The target is a STAS/SEC14 domain-containing protein from Alteromonadales.

Target sequence: MKQHGSYQLELRDRTIIVRFTAAWNRETAESMCRDFLELAQTLAAKPWACLVDLRDWGLGGPEVMEPIFEVNHWCAANNQQFEAVVCSKQLQQFFIQQLHTALPNTESRFFETEAEALDWLNDKGFC

Starting minibinder sequence: MSSSLSSLSLRFRYLRALFAFVLEEYEEDDDLDDDEKFEKIKKSKKFKKKLKVFKKFMKKIDQ

Predicted structure:
């Protein structure tokens, strides 16, 4: 099945920035997770951080969340220390909070703007 | 629950059910914006019951 929706990944020093766009299907989530892990593996030996921009994201069915949950579990075992989530919708925030149960030792925070998220990560020594 | 992989899969089955419930309820009211829809869902007896069952389950598998 073809991918629906899209994502953009960027590496800034030891912070991975990922942006989700439009409604996703499982194939898009799996593709994002593979590309994300390729970057994260290069950082895994030392502390790193992530910014997730959900402002243009349209969610997807429950099958989209499974690969993300599995990636979060890997990240928790591989030195991710911070995650800033840029999110304007409560439904998105609720779903991400549930997926963050795979990240028990990563400090996570939600922000309405990218600027606030970047400021927070900068204060922690990232981005 | 015999392995960490089995535990992860079982945990997601409960999350999947919770997500499916919320998405189904979310689709029922075209007159509200996204946040208004979710606020209505959060106040419903069905959501509160489902969330309570999910939280009890997660506590058991975390033991």
């Amino acid at each position: 099945m073809k991918q629906h929706g899209s994502y953009q990944l960027e590496l800034r020093d030891r912070t991975i920035i990922v942006r989700f766009t439009a409604a996703w299907n499982r194939e898009t989530a799996e593709s994002m997770c593979r590309d994300f892990l390729e970057l994260a593996q290069t950082l895994a030996a030392k502390p790193w951080a992530c910014l997730v921009d959900l402002r243009d994201w349209g969610l997807g069915g429950p099958e989209v969340m499974e690969p993300i949950f599995e990636v979060n579990h890997w990240c928790a075992a591989n030195n991710q220390q911070f995650e800033a989530v840029v999110c304007s919708k409560q439904l998105q925030q609720f779903f991400i909070q549930q997926l963050h149960t795979a990240l028990p030792n990563t400090e996570s925070r939600f922000f309405e703007t990218e600027a606030e998220a970047l400021d927070w990560l900068n204060d922690k020594g990232f981005c | 629950m015999s392995s960490s992989l089995s535990s992860l899969s079982l945990r997601f089955r409960y999350l999947r059910a919770l997500f499916a419930f919320v998405l189904e309820e979310y689709e029922e009211d075209d007159d509200l914006d996204d946040d208004e829809k979710f606020e209505k869902i959060k106040k419903s007896k069905k959501f509160k019951k489902k969330l309570k069952v999910f939280k009890k389950f997660m506590k058991k598998i975390d033991q």

All structures and outcomes here are computed, so each verdict rests on a prediction rather than a measurement.

Round 1 applies R16L/D34E to the binder. R16, on helix 1, lies near the like-charged target R26, while D34, on helix 2, forms a salt bridge with target K89. The pair is computed to be strongly unfavorable, and the start remains the running best. The mutant cannot be placed reliably on the target, so contacts cannot show which mutation is responsible.

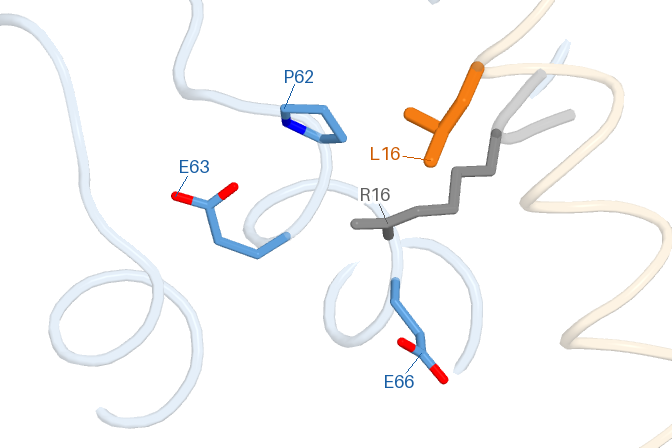
R16L near target P62, E63 and E66, with the old side chain gray, the new one orange and target residues blue. These views use one predicted model apiece and draw its polar contacts as dashes; the description keeps to bonds found in a majority of the models.

Round 2 tries R11K/F47L, where R11 rests against target F69 and F47, on helix 3, against target F94. The modelled interface is essentially unchanged, and neither mutation is kept. K11 reaches target F69 and H73. L47 only grazes target F94, but binder L51 now meets that ring, perhaps compensating.

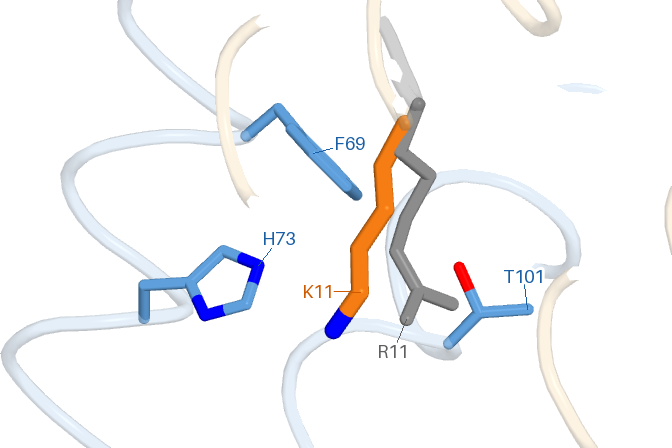
R11K beside target F69, H73 and T101.

Round 3 enlarges two aromatics with F12W/F38W. F12 lies against target M65, E66 and F69, and F38, on helix 2, against target Q90, L91 and F94. The change is predicted to stabilize the complex and becomes the running best. Both tryptophans keep the same partners, so their broader rings probably cover those surfaces more fully, though this round cannot divide the credit.

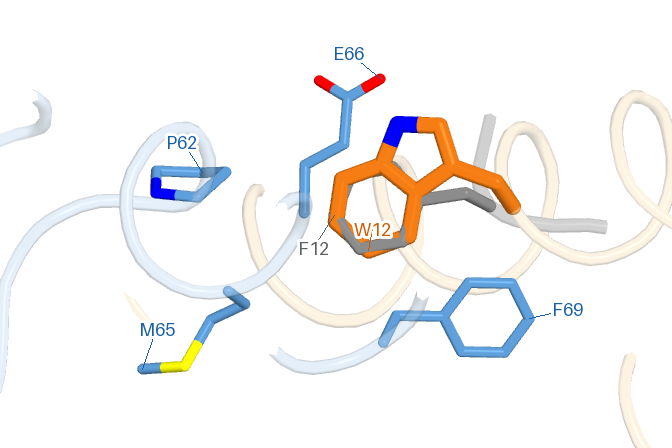
F12W among target M65, E66 and F69.

In round 4, R16L/L23I alters an arginine that now brushes target P62 and a leucine nestled against target G61, P62 and F95. The modelled interface deteriorates sharply, and both mutations are dropped. No dependable arrangement of the complex emerges. R16L is a suspect, given round 1, but isoleucine's branch near the backbone may also fit poorly.

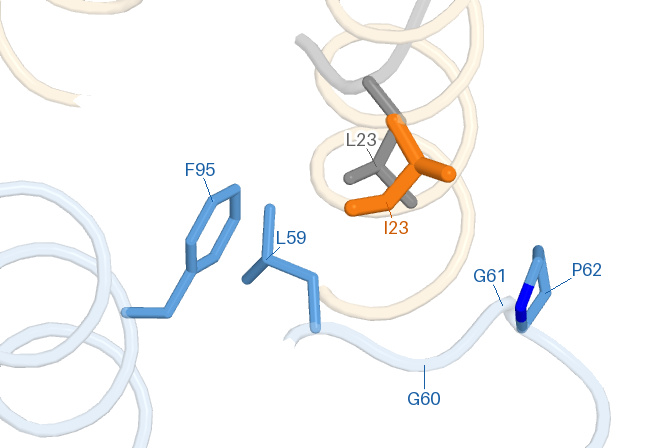
L23I near target G61, P62 and F95.

Round 5 introduces polar side chains with L18Q/A20S. L18 contacts target F94, and A20 lightly touches target P62. This is predicted to destabilize the complex severely and is discarded. The new contacts are too uncertain to read, although a polar amide is plausibly a poor substitute for leucine against a phenyl ring.

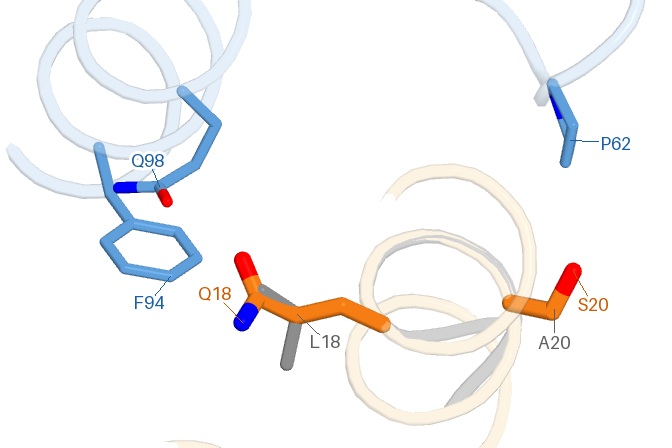
L18Q and A20S with target P62, F94 and Q98.

Round 6 tests R11L/F19A. R11 leans on target F69, while F19 sits among target M65, F95, Q98 and L99. The result is computed to be highly unfavorable, so the running best stands. The binder has no trustworthy placement. Removing a large ring from a mostly hydrophobic cluster is the likelier cause, but R11L may contribute.

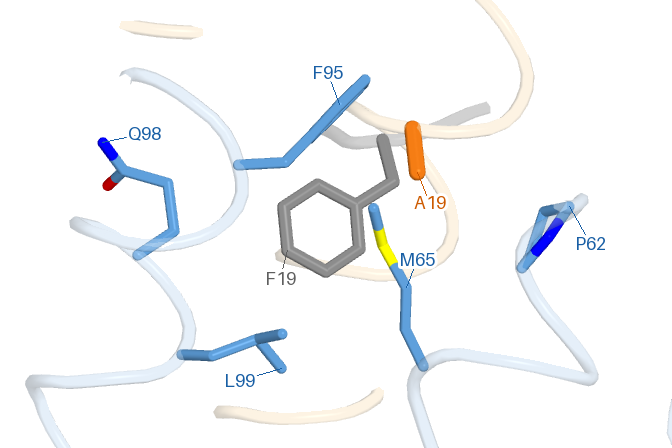
F19A amid target M65, F95, Q98 and L99.

Round 7 brings L15R/Y26R, replacing a leucine that contacts target F69 and Q98 and a tyrosine that contacts target L91. The effect is computed to be about neutral, and the pair is not adopted. R15 keeps its partners and hydrogen-bonds to target T101, while binder R26 meets target L59 and L91. Elsewhere, binder R11 leaves target F69 and the salt bridge to target K89 is lost, so gains and losses may cancel.

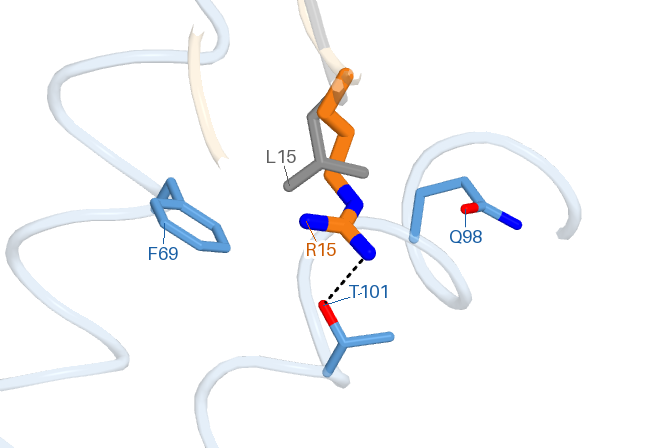
L15R beside target F69, Q98 and T101.

Round 8 makes R11D/L15H, at two positions that share target F69, with L15 also touching target Q98. The modelled interface deteriorates greatly, and the pair is rejected. Those contacts all persist, and H15 adds a hydrogen bond to target T101, so contacts alone do not explain the loss. Aspartate may be costly because it favors helices poorly and holds its charge near a nonpolar ring.

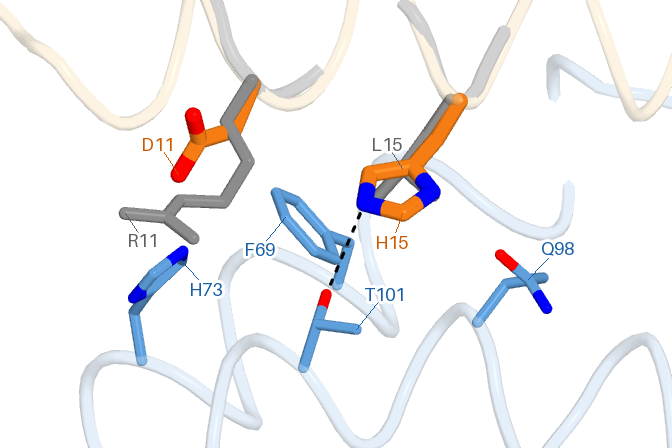
R11D and L15H with target F69, H73, Q98 and T101.

Round 9 turns to helix 2 with D35E/E39S. D35 hydrogen-bonds to the backbone of target Q90, a residue that E39 just skims. The prediction hardly moves, and the running best is retained. Neither new residue holds a steady contact, while binder W12 gains a hydrogen bond to target E66. The lost bond appears either dispensable or compensated.

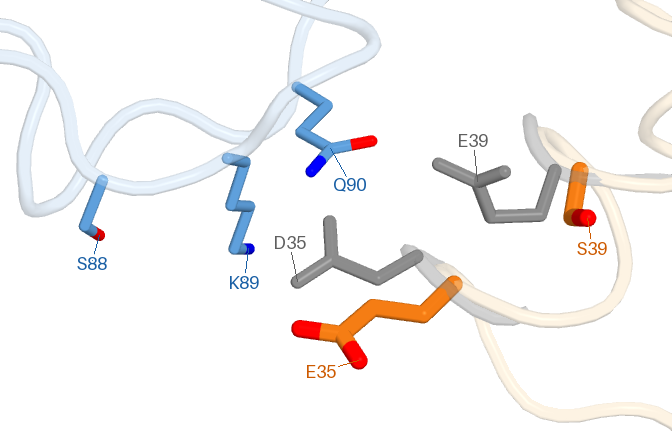
D35E and E39S near target S88, K89 and Q90.

Round 10 combines L5E/Y26F. L5 has no consistent target partner, and Y26 lies against target L91. The modelled interface improves, and both mutations are carried forward. E5 stays clear of the target, and F26 keeps the same neighbor. Shedding the hydroxyl may suit that nonpolar leucine, or glutamate may favor the beginning of helix 1; the two effects are not separated.

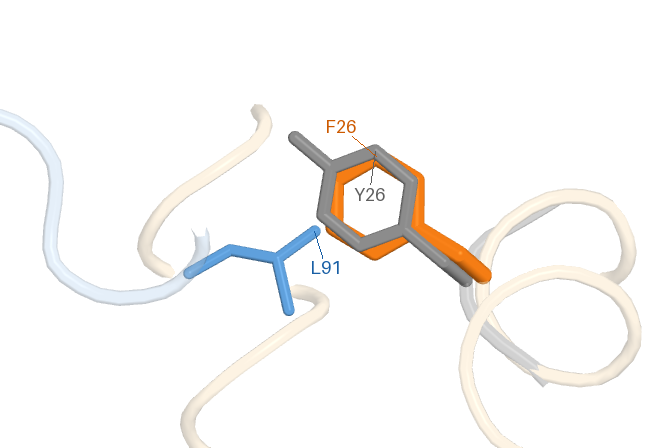
Y26F next to target L91.

Round 11 makes the single mutation V22I, at a valine touching target F95. It is computed to make little difference and is left behind. I22 spreads across target L91, F94 and F95, but binder F47 loses its contact with target F94, suggesting that the extra carbon mostly redistributes the packing.

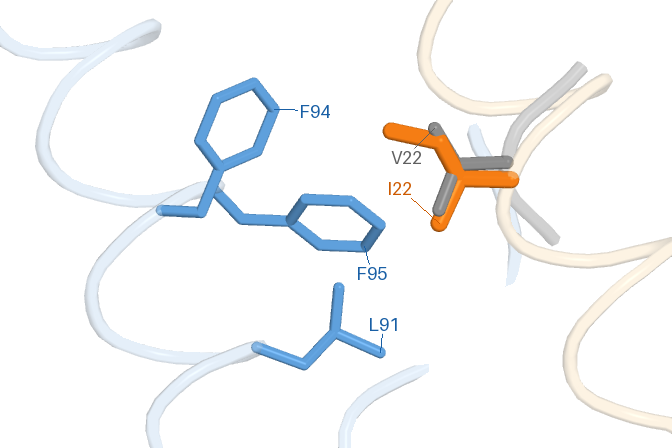
V22I among target L91, F94 and F95.

Round 12 tries R16I/F26L, with R16 currently against target P62 and F26 against target L91. The pair is predicted to destabilize the complex and is set aside. I16 retains only a glancing contact, while L26 still reaches target L91. Both side chains are smaller, and either may cover less of the target.

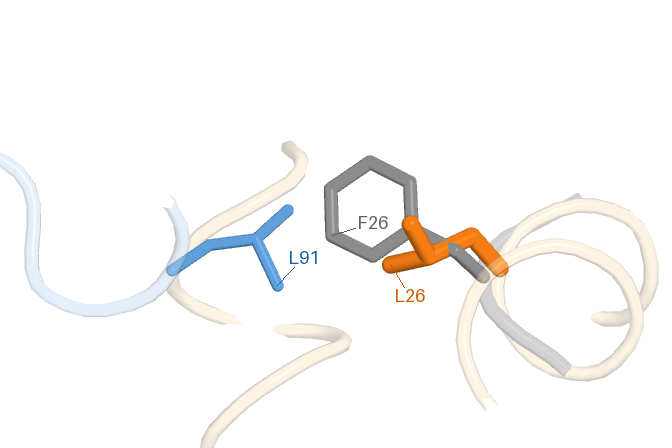
F26L next to target L91.

In round 13, L23A shortens the leucine that meets target G61, P62 and F95. The mutation is computed to be unfavorable, so leucine stays. A23 makes no lasting contact with the target. Because nothing else is mutated, the loss belongs to this position, which probably needs enough reach to span the target's glycine loop and its F95 ring.

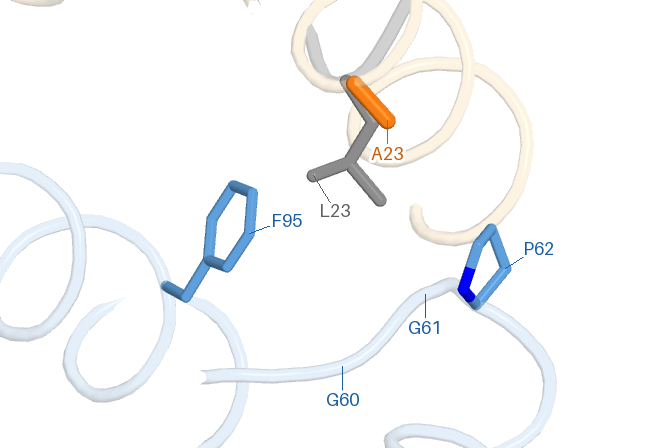
L23A near target G60, G61, P62 and F95.

Round 14 installs two tyrosines, L8Y/R11Y. L8 contacts target F69 and H73, and R11 contacts target F69. The modelled interface deteriorates, and neither is kept. Y8 hydrogen-bonds to target H73 but leaves target F69, while Y11 keeps that ring and bonds to target T101. Exposed hydrogen bonds compete with water, so they may not repay the lost nonpolar contact.

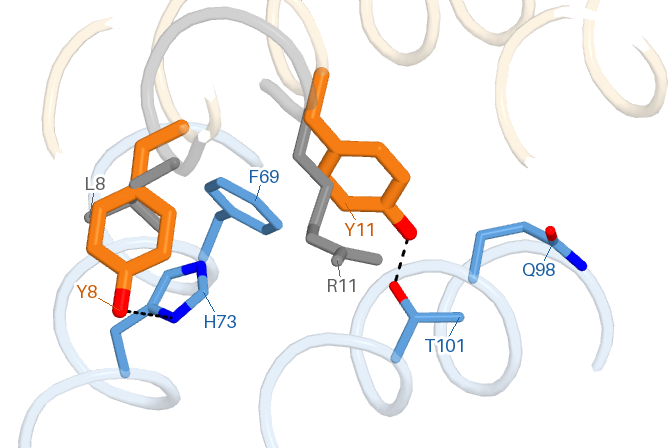
L8Y and R11Y with target F69, H73 and T101.

Round 15 tests L18G/F54L. L18 rests on target F94, and F54, on helix 3, grazes target Q98. A large destabilization of the complex is predicted, and the running best holds. Neither replacement maintains a target contact. Glycine removes the side chain and tends to loosen helices, making it the likelier cause, although it is not tested alone.

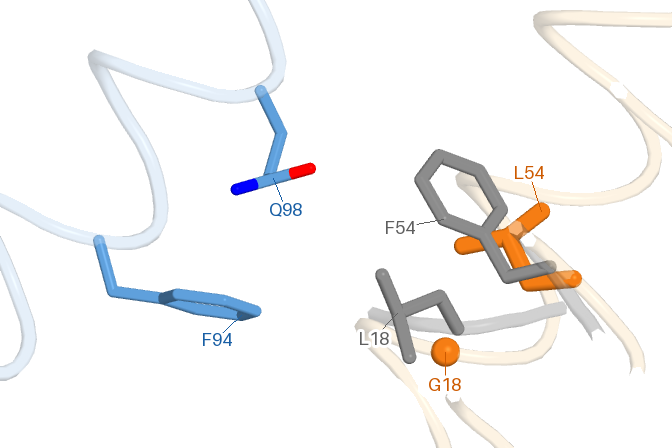
L18G and F54L with target F94 and Q98.

Round 16 reverses an earlier mutation with W12F, where the tryptophan covers target M65, E66 and F69. The reversal is computed to be unfavorable, and W12 remains. F12 touches the same residues, so ring size probably matters more than the identity of the partners. This isolates a benefit of W12, while leaving that of binder W38 unresolved.

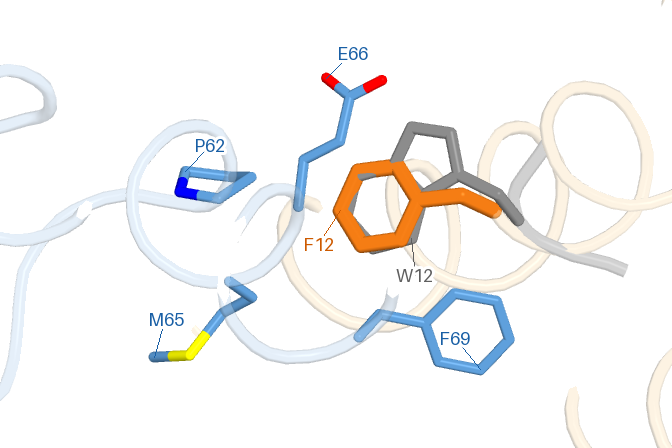
W12F among target M65, E66 and F69.

Round 17 swaps two leucines for methionine, L18M/L23M. L18 adjoins target F94, and L23 adjoins target G61, P62 and F95. The swap is predicted to destabilize the complex and is not retained. M18 keeps its partner, whereas M23 holds target F95 but trades target G61 and P62 for L59. An unbranched, flexible chain may fill this corner less snugly.

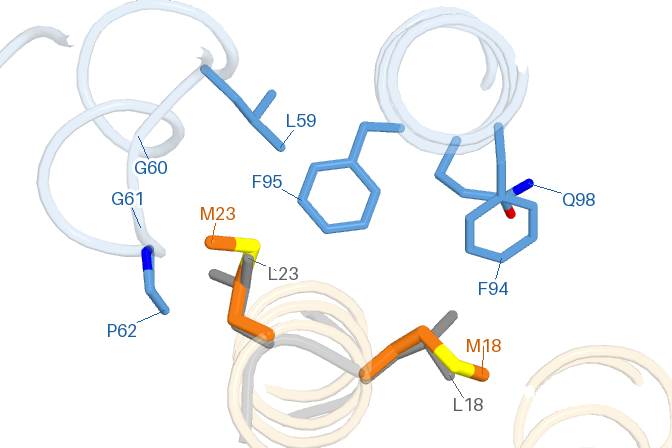
L18M and L23M with target L59, G61, P62, F94 and F95.

Round 18 pairs L23M/K42T, changing the same leucine at position 23 and a lysine in slight contact with target Q90. The modelled interface deteriorates, leaving the running best in place. M23 touches only target F95, and T42 has no stable partner. Both designs with M23 lose target G61 and P62, which supports a preference for leucine's shape without proving it.

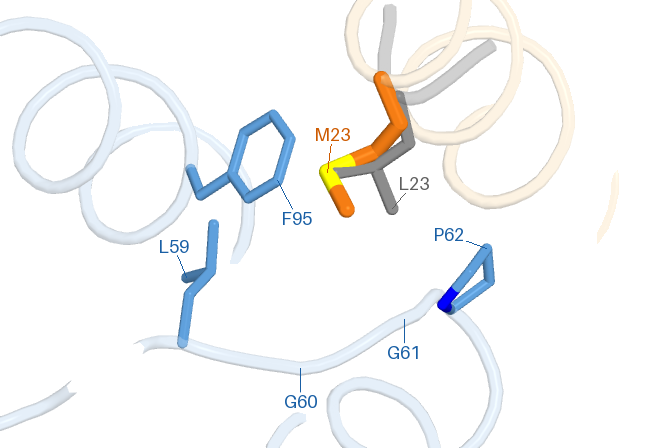
L23M near target G61, P62 and F95.

Round 19 makes L51Y, at a helix 3 leucine with no regular target contact. The mutation is computed to be favorable and joins the running best. Y51 reaches target F94, and binder D35 regains its hydrogen bond to the backbone of target Q90. The longer aromatic side chain probably helps enclose target F94 alongside binder L18, W38 and F47.

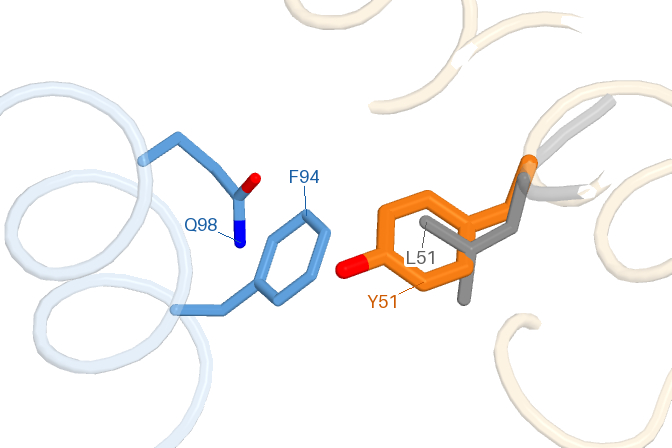
L51Y beside target F94 and Q98.

The overall best design carries L5E/F12W/Y26F/F38W/L51Y. It is computed to be far more favorable than the start, and its interface is predicted with confidence.

Final sequence: MSSSESSLSLRWRYLRALFAFVLEEFEEDDDLDDDEKWEKIKKSKKFKKKYKVFKKFMKKIDQ

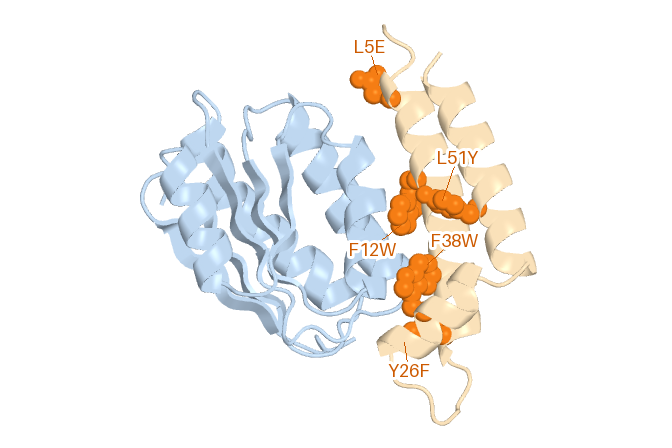
The whole final complex, with the target pale blue, the binder pale orange and side chains that differ from the start as orange spheres.

The predictions favor a binder that presents a largely hydrophobic face of helix 1. Against target M65, E66 and F69, position 12 does better with tryptophan than with phenylalanine, and binder L8, R11 and L15 share target F69. Further along, the favored design keeps aromatic F19 against target M65, F95, Q98 and L99, and L23 against target G61, P62 and F95. Target L91 and F94 draw in all three binder helices, through L18 and the rings of F26, W38, F47 and Y51. Single mutations support W12, L23 and Y51; the other preferences are inferred from paired mutations and contacts.

At the polar rim, binder D34 pairs with target K89 and binder D35 with the backbone of target Q90, although each interaction is lost in a variant that fares about as well. The predictions argue against shrinking the hydrophobic side chains at binder positions 18, 19 and 23, or exchanging L23 for isoleucine or methionine. Designs with glutamine at 18, aspartate at 11 or an aliphatic replacement for R16 also fare poorly, always alongside a second mutation. Extra hydrogen bonds to target H73 or T101 bring no net predicted gain in these designs, and the modelled interface seems to benefit most from well-fitted nonpolar and aromatic side chains.